Q: The target is a DUF2922 domain-containing protein from Pediococcus: MKQLDMEFVSSLGKVRHIKLKYVNDGLEPAAVKSAMTQLADLKLFVKDDEELYAKPQAAKYIETINTPLFDDEAVKA

The starting binder is a nanobody: QLQLVESGGGLVQAGGSMRLSCAASRNIAHFPAGWHRQAPGKQRELVAKIDDKGTYYADSVKGRFTISRDNTKNTVYLQMNSLKVEDTAVYYCAAYDFHYLRAYWGQGTQVTVSS

Here is the predicted structure of the unmutated complex.
Amino acid sequence: MKQLDMEFVSSLGKVRHIKLKYVNDGLEPAAVKSAMTQLADLKLFVKDDEELYAKPQAAKYIETINTPLFDDEAVKA
Amino acid sequence: QLQLVESGGGLVQAGGSMRLSCAASRNIAHFPAGWHRQAPGKQRELVAKIDDKGTYYADSVKGRFTISRDNTKNTVYLQMNSLKVEDTAVYYCAAYDFHYLRAYWGQGTQVTVSS
């Protein structure tokens, strides 16, 4: 299962992330940047006078691969 | 795929009240949603927002405006009390769909506050 990690720079210059599960894992870079730009333009995410997601900076897919070595709980089930 | 339609705007005297409605064409219960306004010659500004974690209000409207929603009607409301001439603007409803990664805006409704 891949997770989309969208990285923004806030209005105060801080790095902020939105991470989404269960998202299309084949989105083109331009489509992701457009989605992030639309979110930034809404300015819906303000905390203590900081716009948290003011400027799109980067995006990536994150995939976690677990390689089991043993699992004693699975034997009980 | 989602339409937002604002209604309830018009002319009101200063000190009066008005309620704006934003009807969505489908369920937006978990979407962050809000109201923006744009006065002539000014930049569009966030007035109020509502999401699953709560509400936010611009300082200029705190204590006078209340955002709410009725998820059974797919509608977001802005109750505006103690209106001032400086509240005159076009008011826009907006929402963000994190599933499809898309912003939606309504067409806007004019609010005019006369002295």

Where do they meet?

A: With each chain numbered sequentially, the target offers a helical face (A35, Q38, L39, L42), the following loop (L44, F45, V46) and strand residues I18 and L20. All structures and changes in binding here are predicted, not measured.

Q: The first round is P32L in the binder's CDR1, where proline rests against target F45. Would the complex be more or less stable?

A: Far less stable, by prediction. No reliable pose emerges, perhaps because leucine is too bulky here.

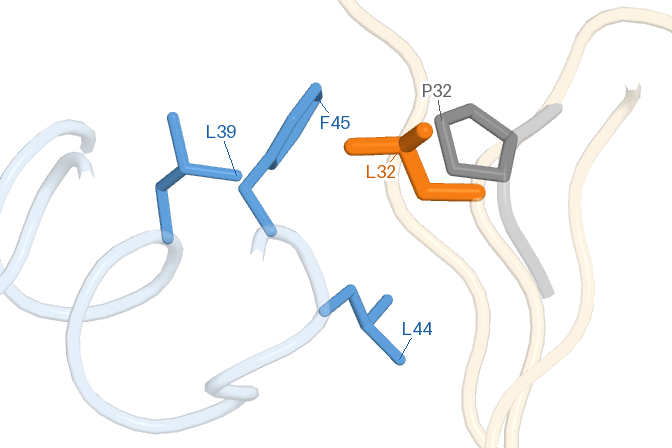
P32L near target L39, L44 and F45, with the old side chain gray, the new one orange and target residues blue. Here and below, any dashes link polar atoms that lie close in one sampled model; only those that persist from model to model count as bonds in the text.

Q: CDR1's A33 grazes target L44, and CDR3's L101 lies against target A35. Should A33Y+L101V go into affinity maturation?

A: No; it is predicted to undermine binding badly. The binder's placement becomes uncertain, and neither mutation can be blamed alone.

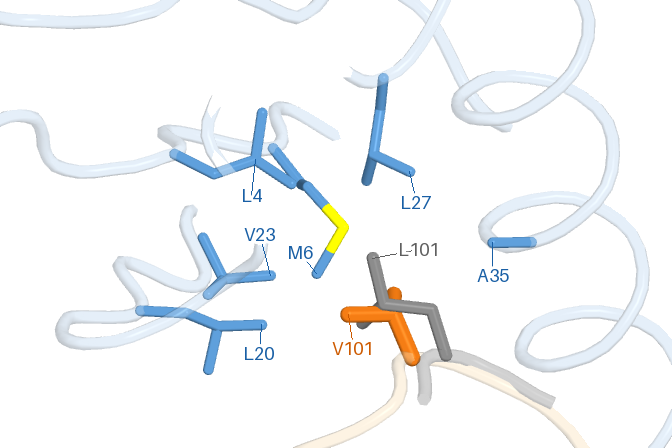
L101V near target L4, M6, L20, V23, L27 and A35.

Q: CDR3's F98 nestles among target I18, L20, L39 and F45. True or false: F98Y would boost affinity.

A: False; predicted affinity drops sharply. Tyrosine keeps only I18 and L20, and binder K49 loses its hydrogen bond to target L44's backbone. The greasy pocket probably accommodates a hydroxyl poorly.

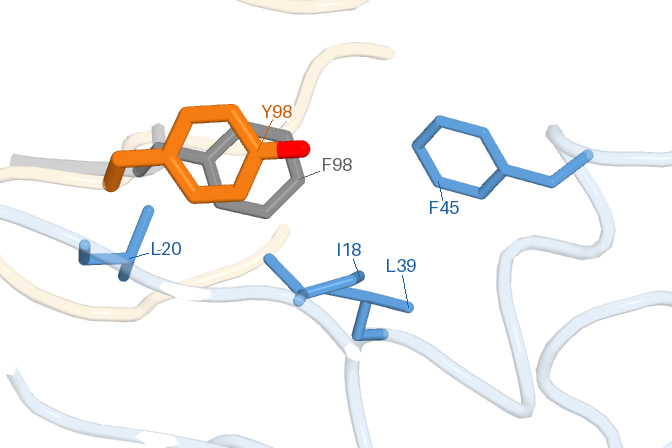
F98Y among target I18, L20, L39 and F45.

Q: Back to binder A33, at the edge of target L44. How does A33M bind compared with the baseline?

A: About the same in the model, so alanine stays. Methionine also hardly reaches L44, apparently adding little interface.

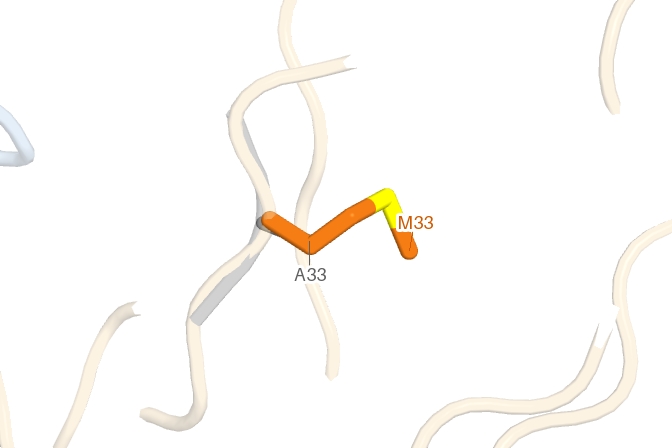
A33M, with no target residue close enough to draw.

Q: CDR3's A103 touches target Q38 and L42, and its backbone hydrogen-bonds to Q38. How would A103V change engagement?

A: It greatly weakens predicted engagement, leaving no trustworthy pose. Branched valine may crowd the backbone away from the helix.

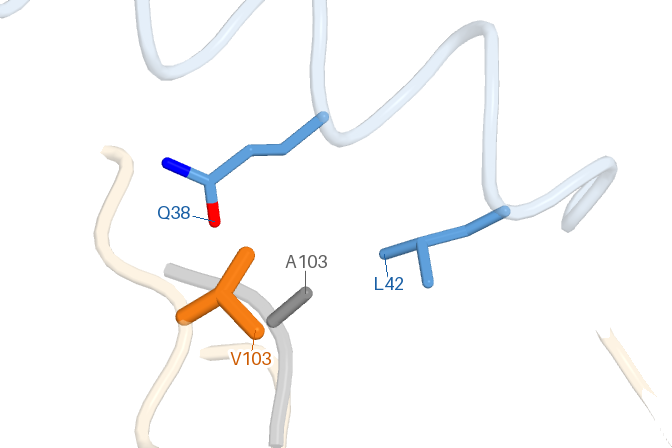
A103V beside target Q38 and L42.

Q: A95M+A103G changes that same alanine along with CDR3's A95, which brushes target L42. Is it an improvement?

A: Yes, a predicted improvement, and the new baseline. M95 lightly touches target L42 and L44, while G103 keeps the backbone bond but sheds alanine's packing. Binder K49 loses its hydrogen bond, and binder D59 no longer sits near the like-charged target D49. Less crowding or repulsion could explain the gain, but neither mutation is isolated.

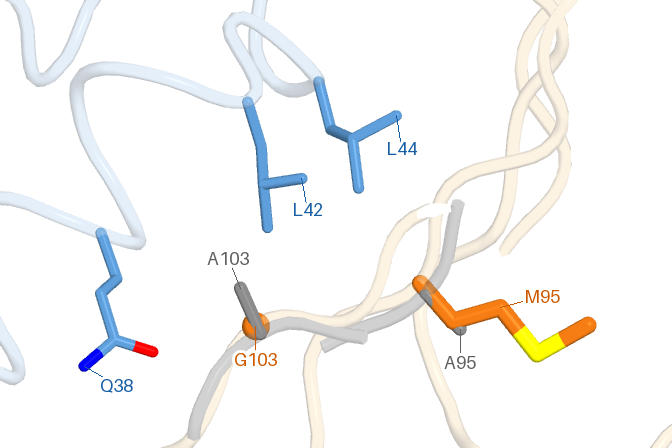
A95M+A103G near target Q38, L42 and L44.

Q: CDR3's Y96 hydrogen-bonds to target A35's backbone and lies against Q38, L39 and L42; binder G103 bonds to Q38. With Y96N+G103L, is the complex more or less stable?

A: Much less stable in the prediction, with no dependable pose. Losing the ring and crowding the helix could both contribute.

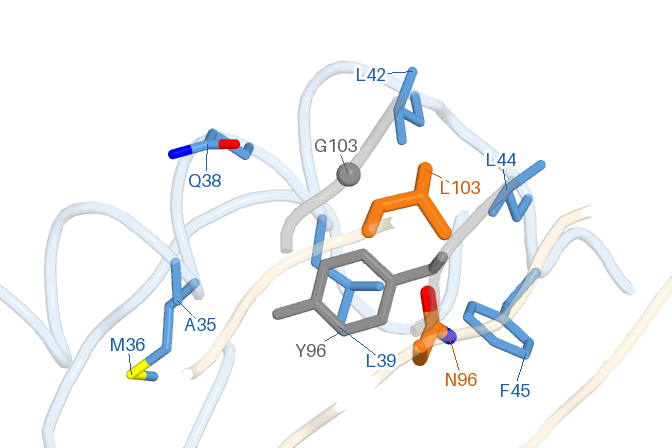
Y96N+G103L near target A35, Q38, L39 and L42.

Q: Binder P32 still contacts target F45. Should P32A go forward?

A: Yes; it is predicted to boost binding and joins the baseline. Alanine keeps the same contact, so the contacts don't explain the gain. It may relax the loop while staying small enough to fit, unlike leucine.

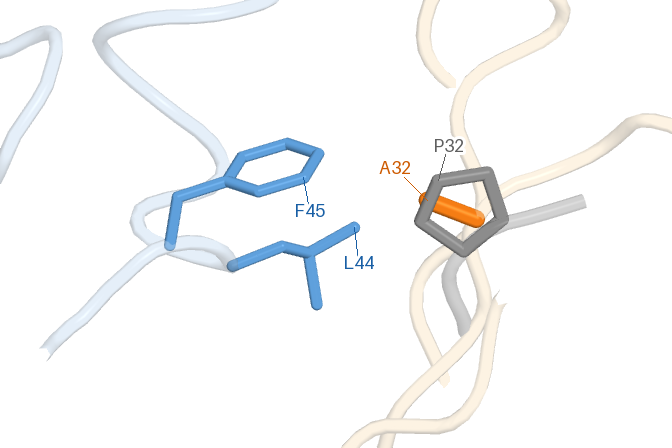
P32A beside target L44 and F45.

Q: CDR3's R102 only skims target Q38. True or false: R102G would raise affinity.

A: False; computed affinity stays level, and arginine remains. Glycine skims Q38 too, suggesting the long side chain contributes little.

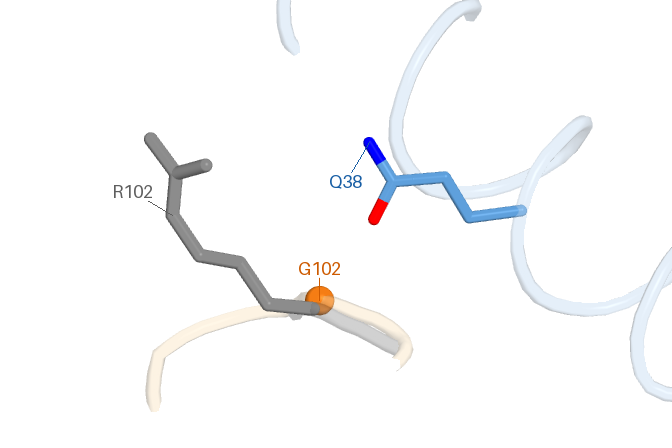
R102G beside target Q38.

Q: Binder A33 and R102 sit at the fringes of target L44 and Q38, respectively. How does A33M+R102P compare with the baseline?

A: It is expected to bind far more weakly, and its pose is unresolved. A33M alone is neutral in the starting design, so suspicion falls on proline constraining the CDR3 backbone.

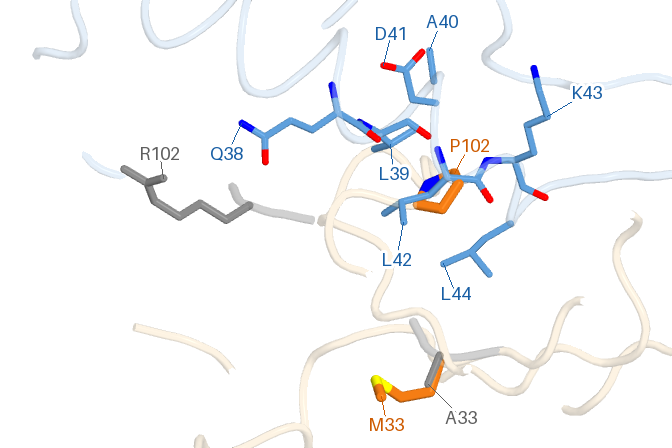
A33M+R102P laid onto the baseline's pose, near target Q38 through L44.

Q: Binder F98 sits in the pocket of target I18, L20, L39 and F45. How would F98S change engagement?

A: It severely weakens modelled engagement, and no convincing pose remains. Small, polar serine presumably leaves the pocket empty.

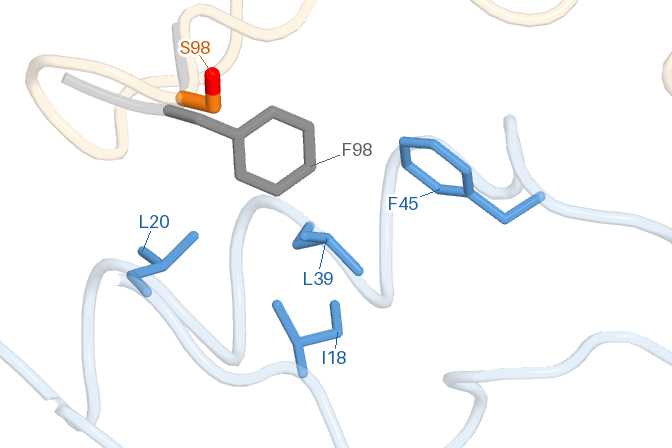
F98S among target I18, L20, L39 and F45.

Q: CDR2's Y56 leans on target V46. Is the Y56F variant an improvement over the baseline?

A: No, it is predicted to be on par and isn't kept. Phenylalanine still meets V46, so this hydroxyl looks dispensable.

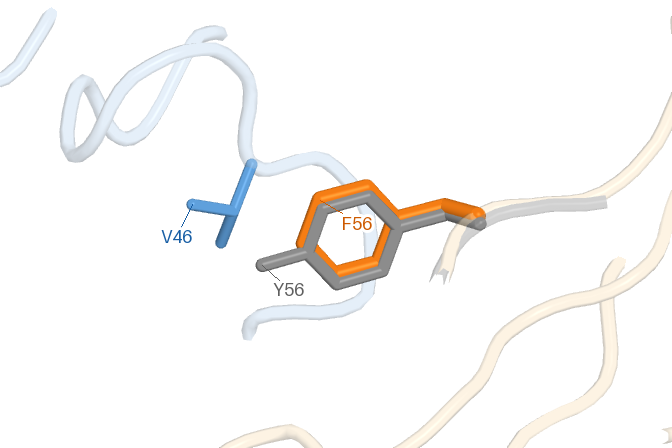
Y56F beside target V46.

Q: CDR1's G34 just reaches target L44. Would G34Y make the complex more or less stable?

A: Far less stable, as computed. The binder cannot be placed reliably, probably because there is no room for a ring where glycine sits.

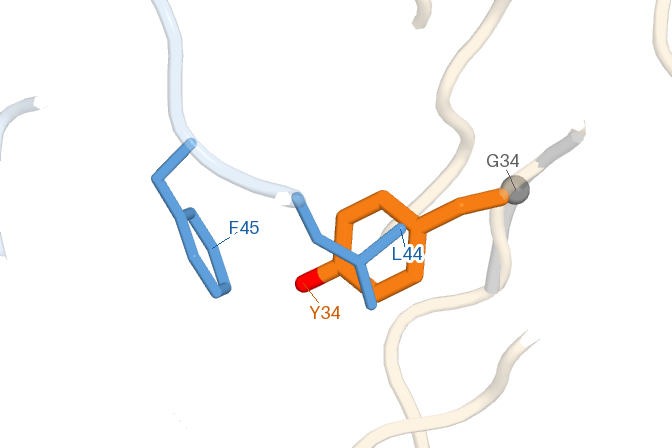
G34Y laid onto the baseline's pose, near target L44 and F45.

Q: In CDR3, R102 brushes target Q38 and Y104 brushes target L42. Should R102K+Y104D go forward?

A: Optional; predicted binding seems unaffected, and the baseline stands. Both new residues remain marginal. Binder A94 gains packing with target L44 while binder Y56 loses target V46, changes that may offset each other.

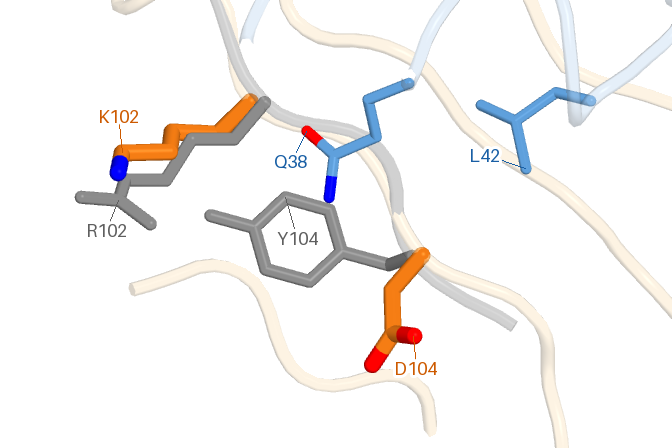
R102K+Y104D near target Q38 and L42.

Q: Binder Y96 lies along the target helix, bonded to A35, and F98 fills the neighbouring pocket. True or false: Y96F+F98M would boost affinity.

A: False; predicted affinity falls steeply. F96 keeps its packing but loses the hydrogen bond, and M98 only grazes target I18, L20 and F45. Either loss may matter, and binder L101's new contacts with target M6 and L20 apparently cannot compensate.

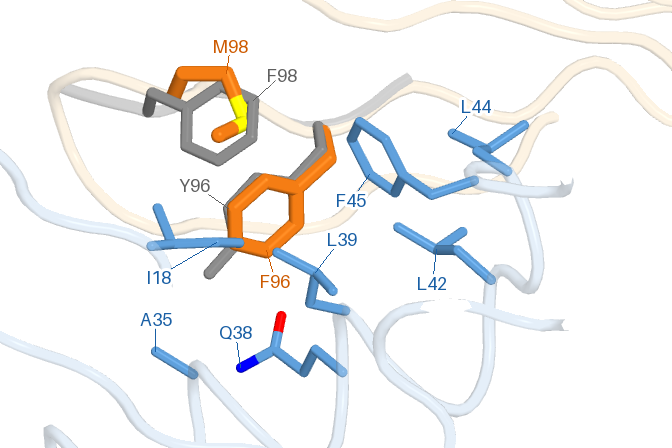
Y96F+F98M near target I18, A35, Q38, L39, L42 and F45.

Q: Given binder R102's slight contact with target Q38, how does R102Q bind compared with the baseline?

A: Much as the baseline does, by prediction, so it isn't adopted. Glutamine is equally peripheral, again suggesting that the charge is unnecessary.

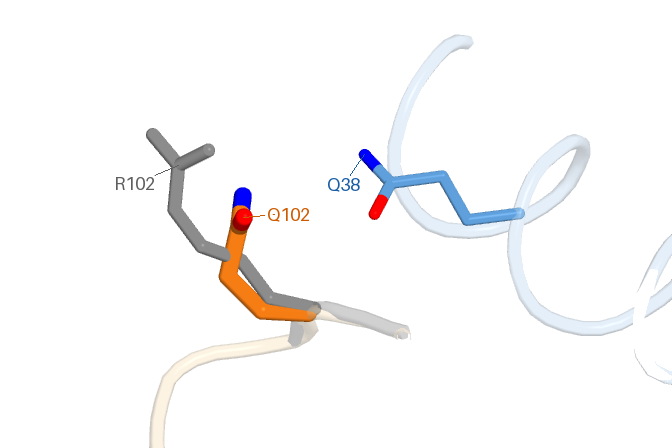
R102Q beside target Q38.

Q: Binder A32 touches target F45, while Y96 contacts the helix and bonds to target A35. How would A32P+Y96F change engagement?

A: It greatly weakens predicted engagement. Both positions keep their packing, but the hydrogen bond disappears. Restoring proline undoes an earlier gain, though the size of the drop suggests that losing the hydroxyl also costs something.

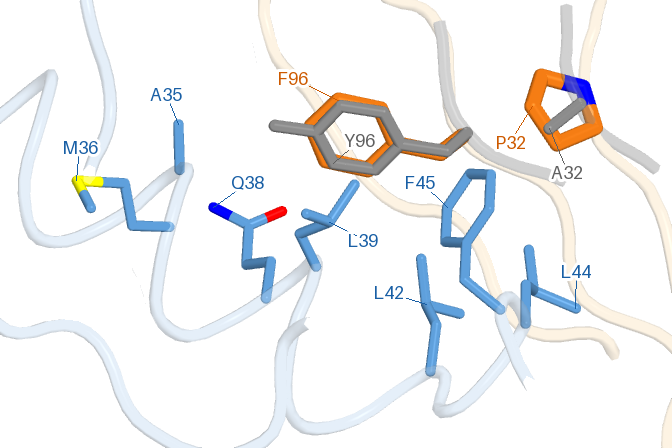
A32P+Y96F near target A35, Q38, L39, L42 and F45.

Q: Which design comes out best overall?

A: The one carrying P32A+A95M+A103G, predicted to bind far better than the start, with a confidently modelled interface: QLQLVESGGGLVQAGGSMRLSCAASRNIAHFAAGWHRQAPGKQRELVAKIDDKGTYYADSVKGRFTISRDNTKNTVYLQMNSLKVEDTAVYYCAMYDFHYLRGYWGQGTQVTVSS

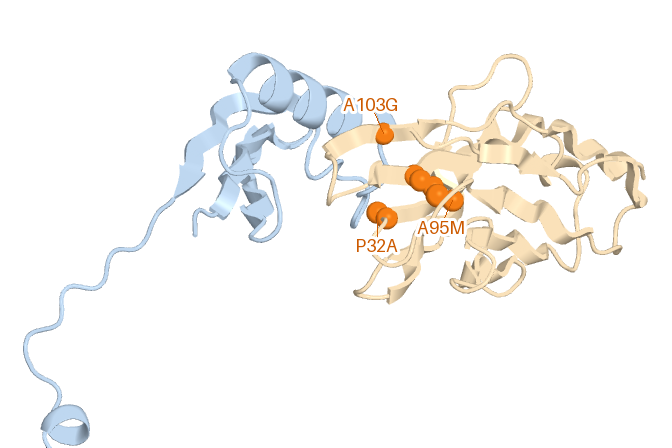
The final complex, with the target pale blue, the binder pale orange and side chains that differ from the start as orange spheres.

Q: What does this target want from a binder?

A: The predictions favor two aromatic anchors in CDR3: phenylalanine at 98 for the hydrophobic pocket, and tyrosine at 96 to lie along the helix and bond to target A35. Around them, binder L46, K49, Y56, L101 and W105 supply packing, while H36 and H99 hydrogen-bond to the target backbone at L42 and Y22.

They also favor small residues close to the target: alanine at 32, glycine at 34, and glycine at 103 paired with methionine at 95. Position 102 tolerates glycine, lysine or glutamine, but proline there is suspect. They argue against bulk at 32, 34 or 103, polar replacements at 98 and, less certainly, removing the hydroxyl at 96.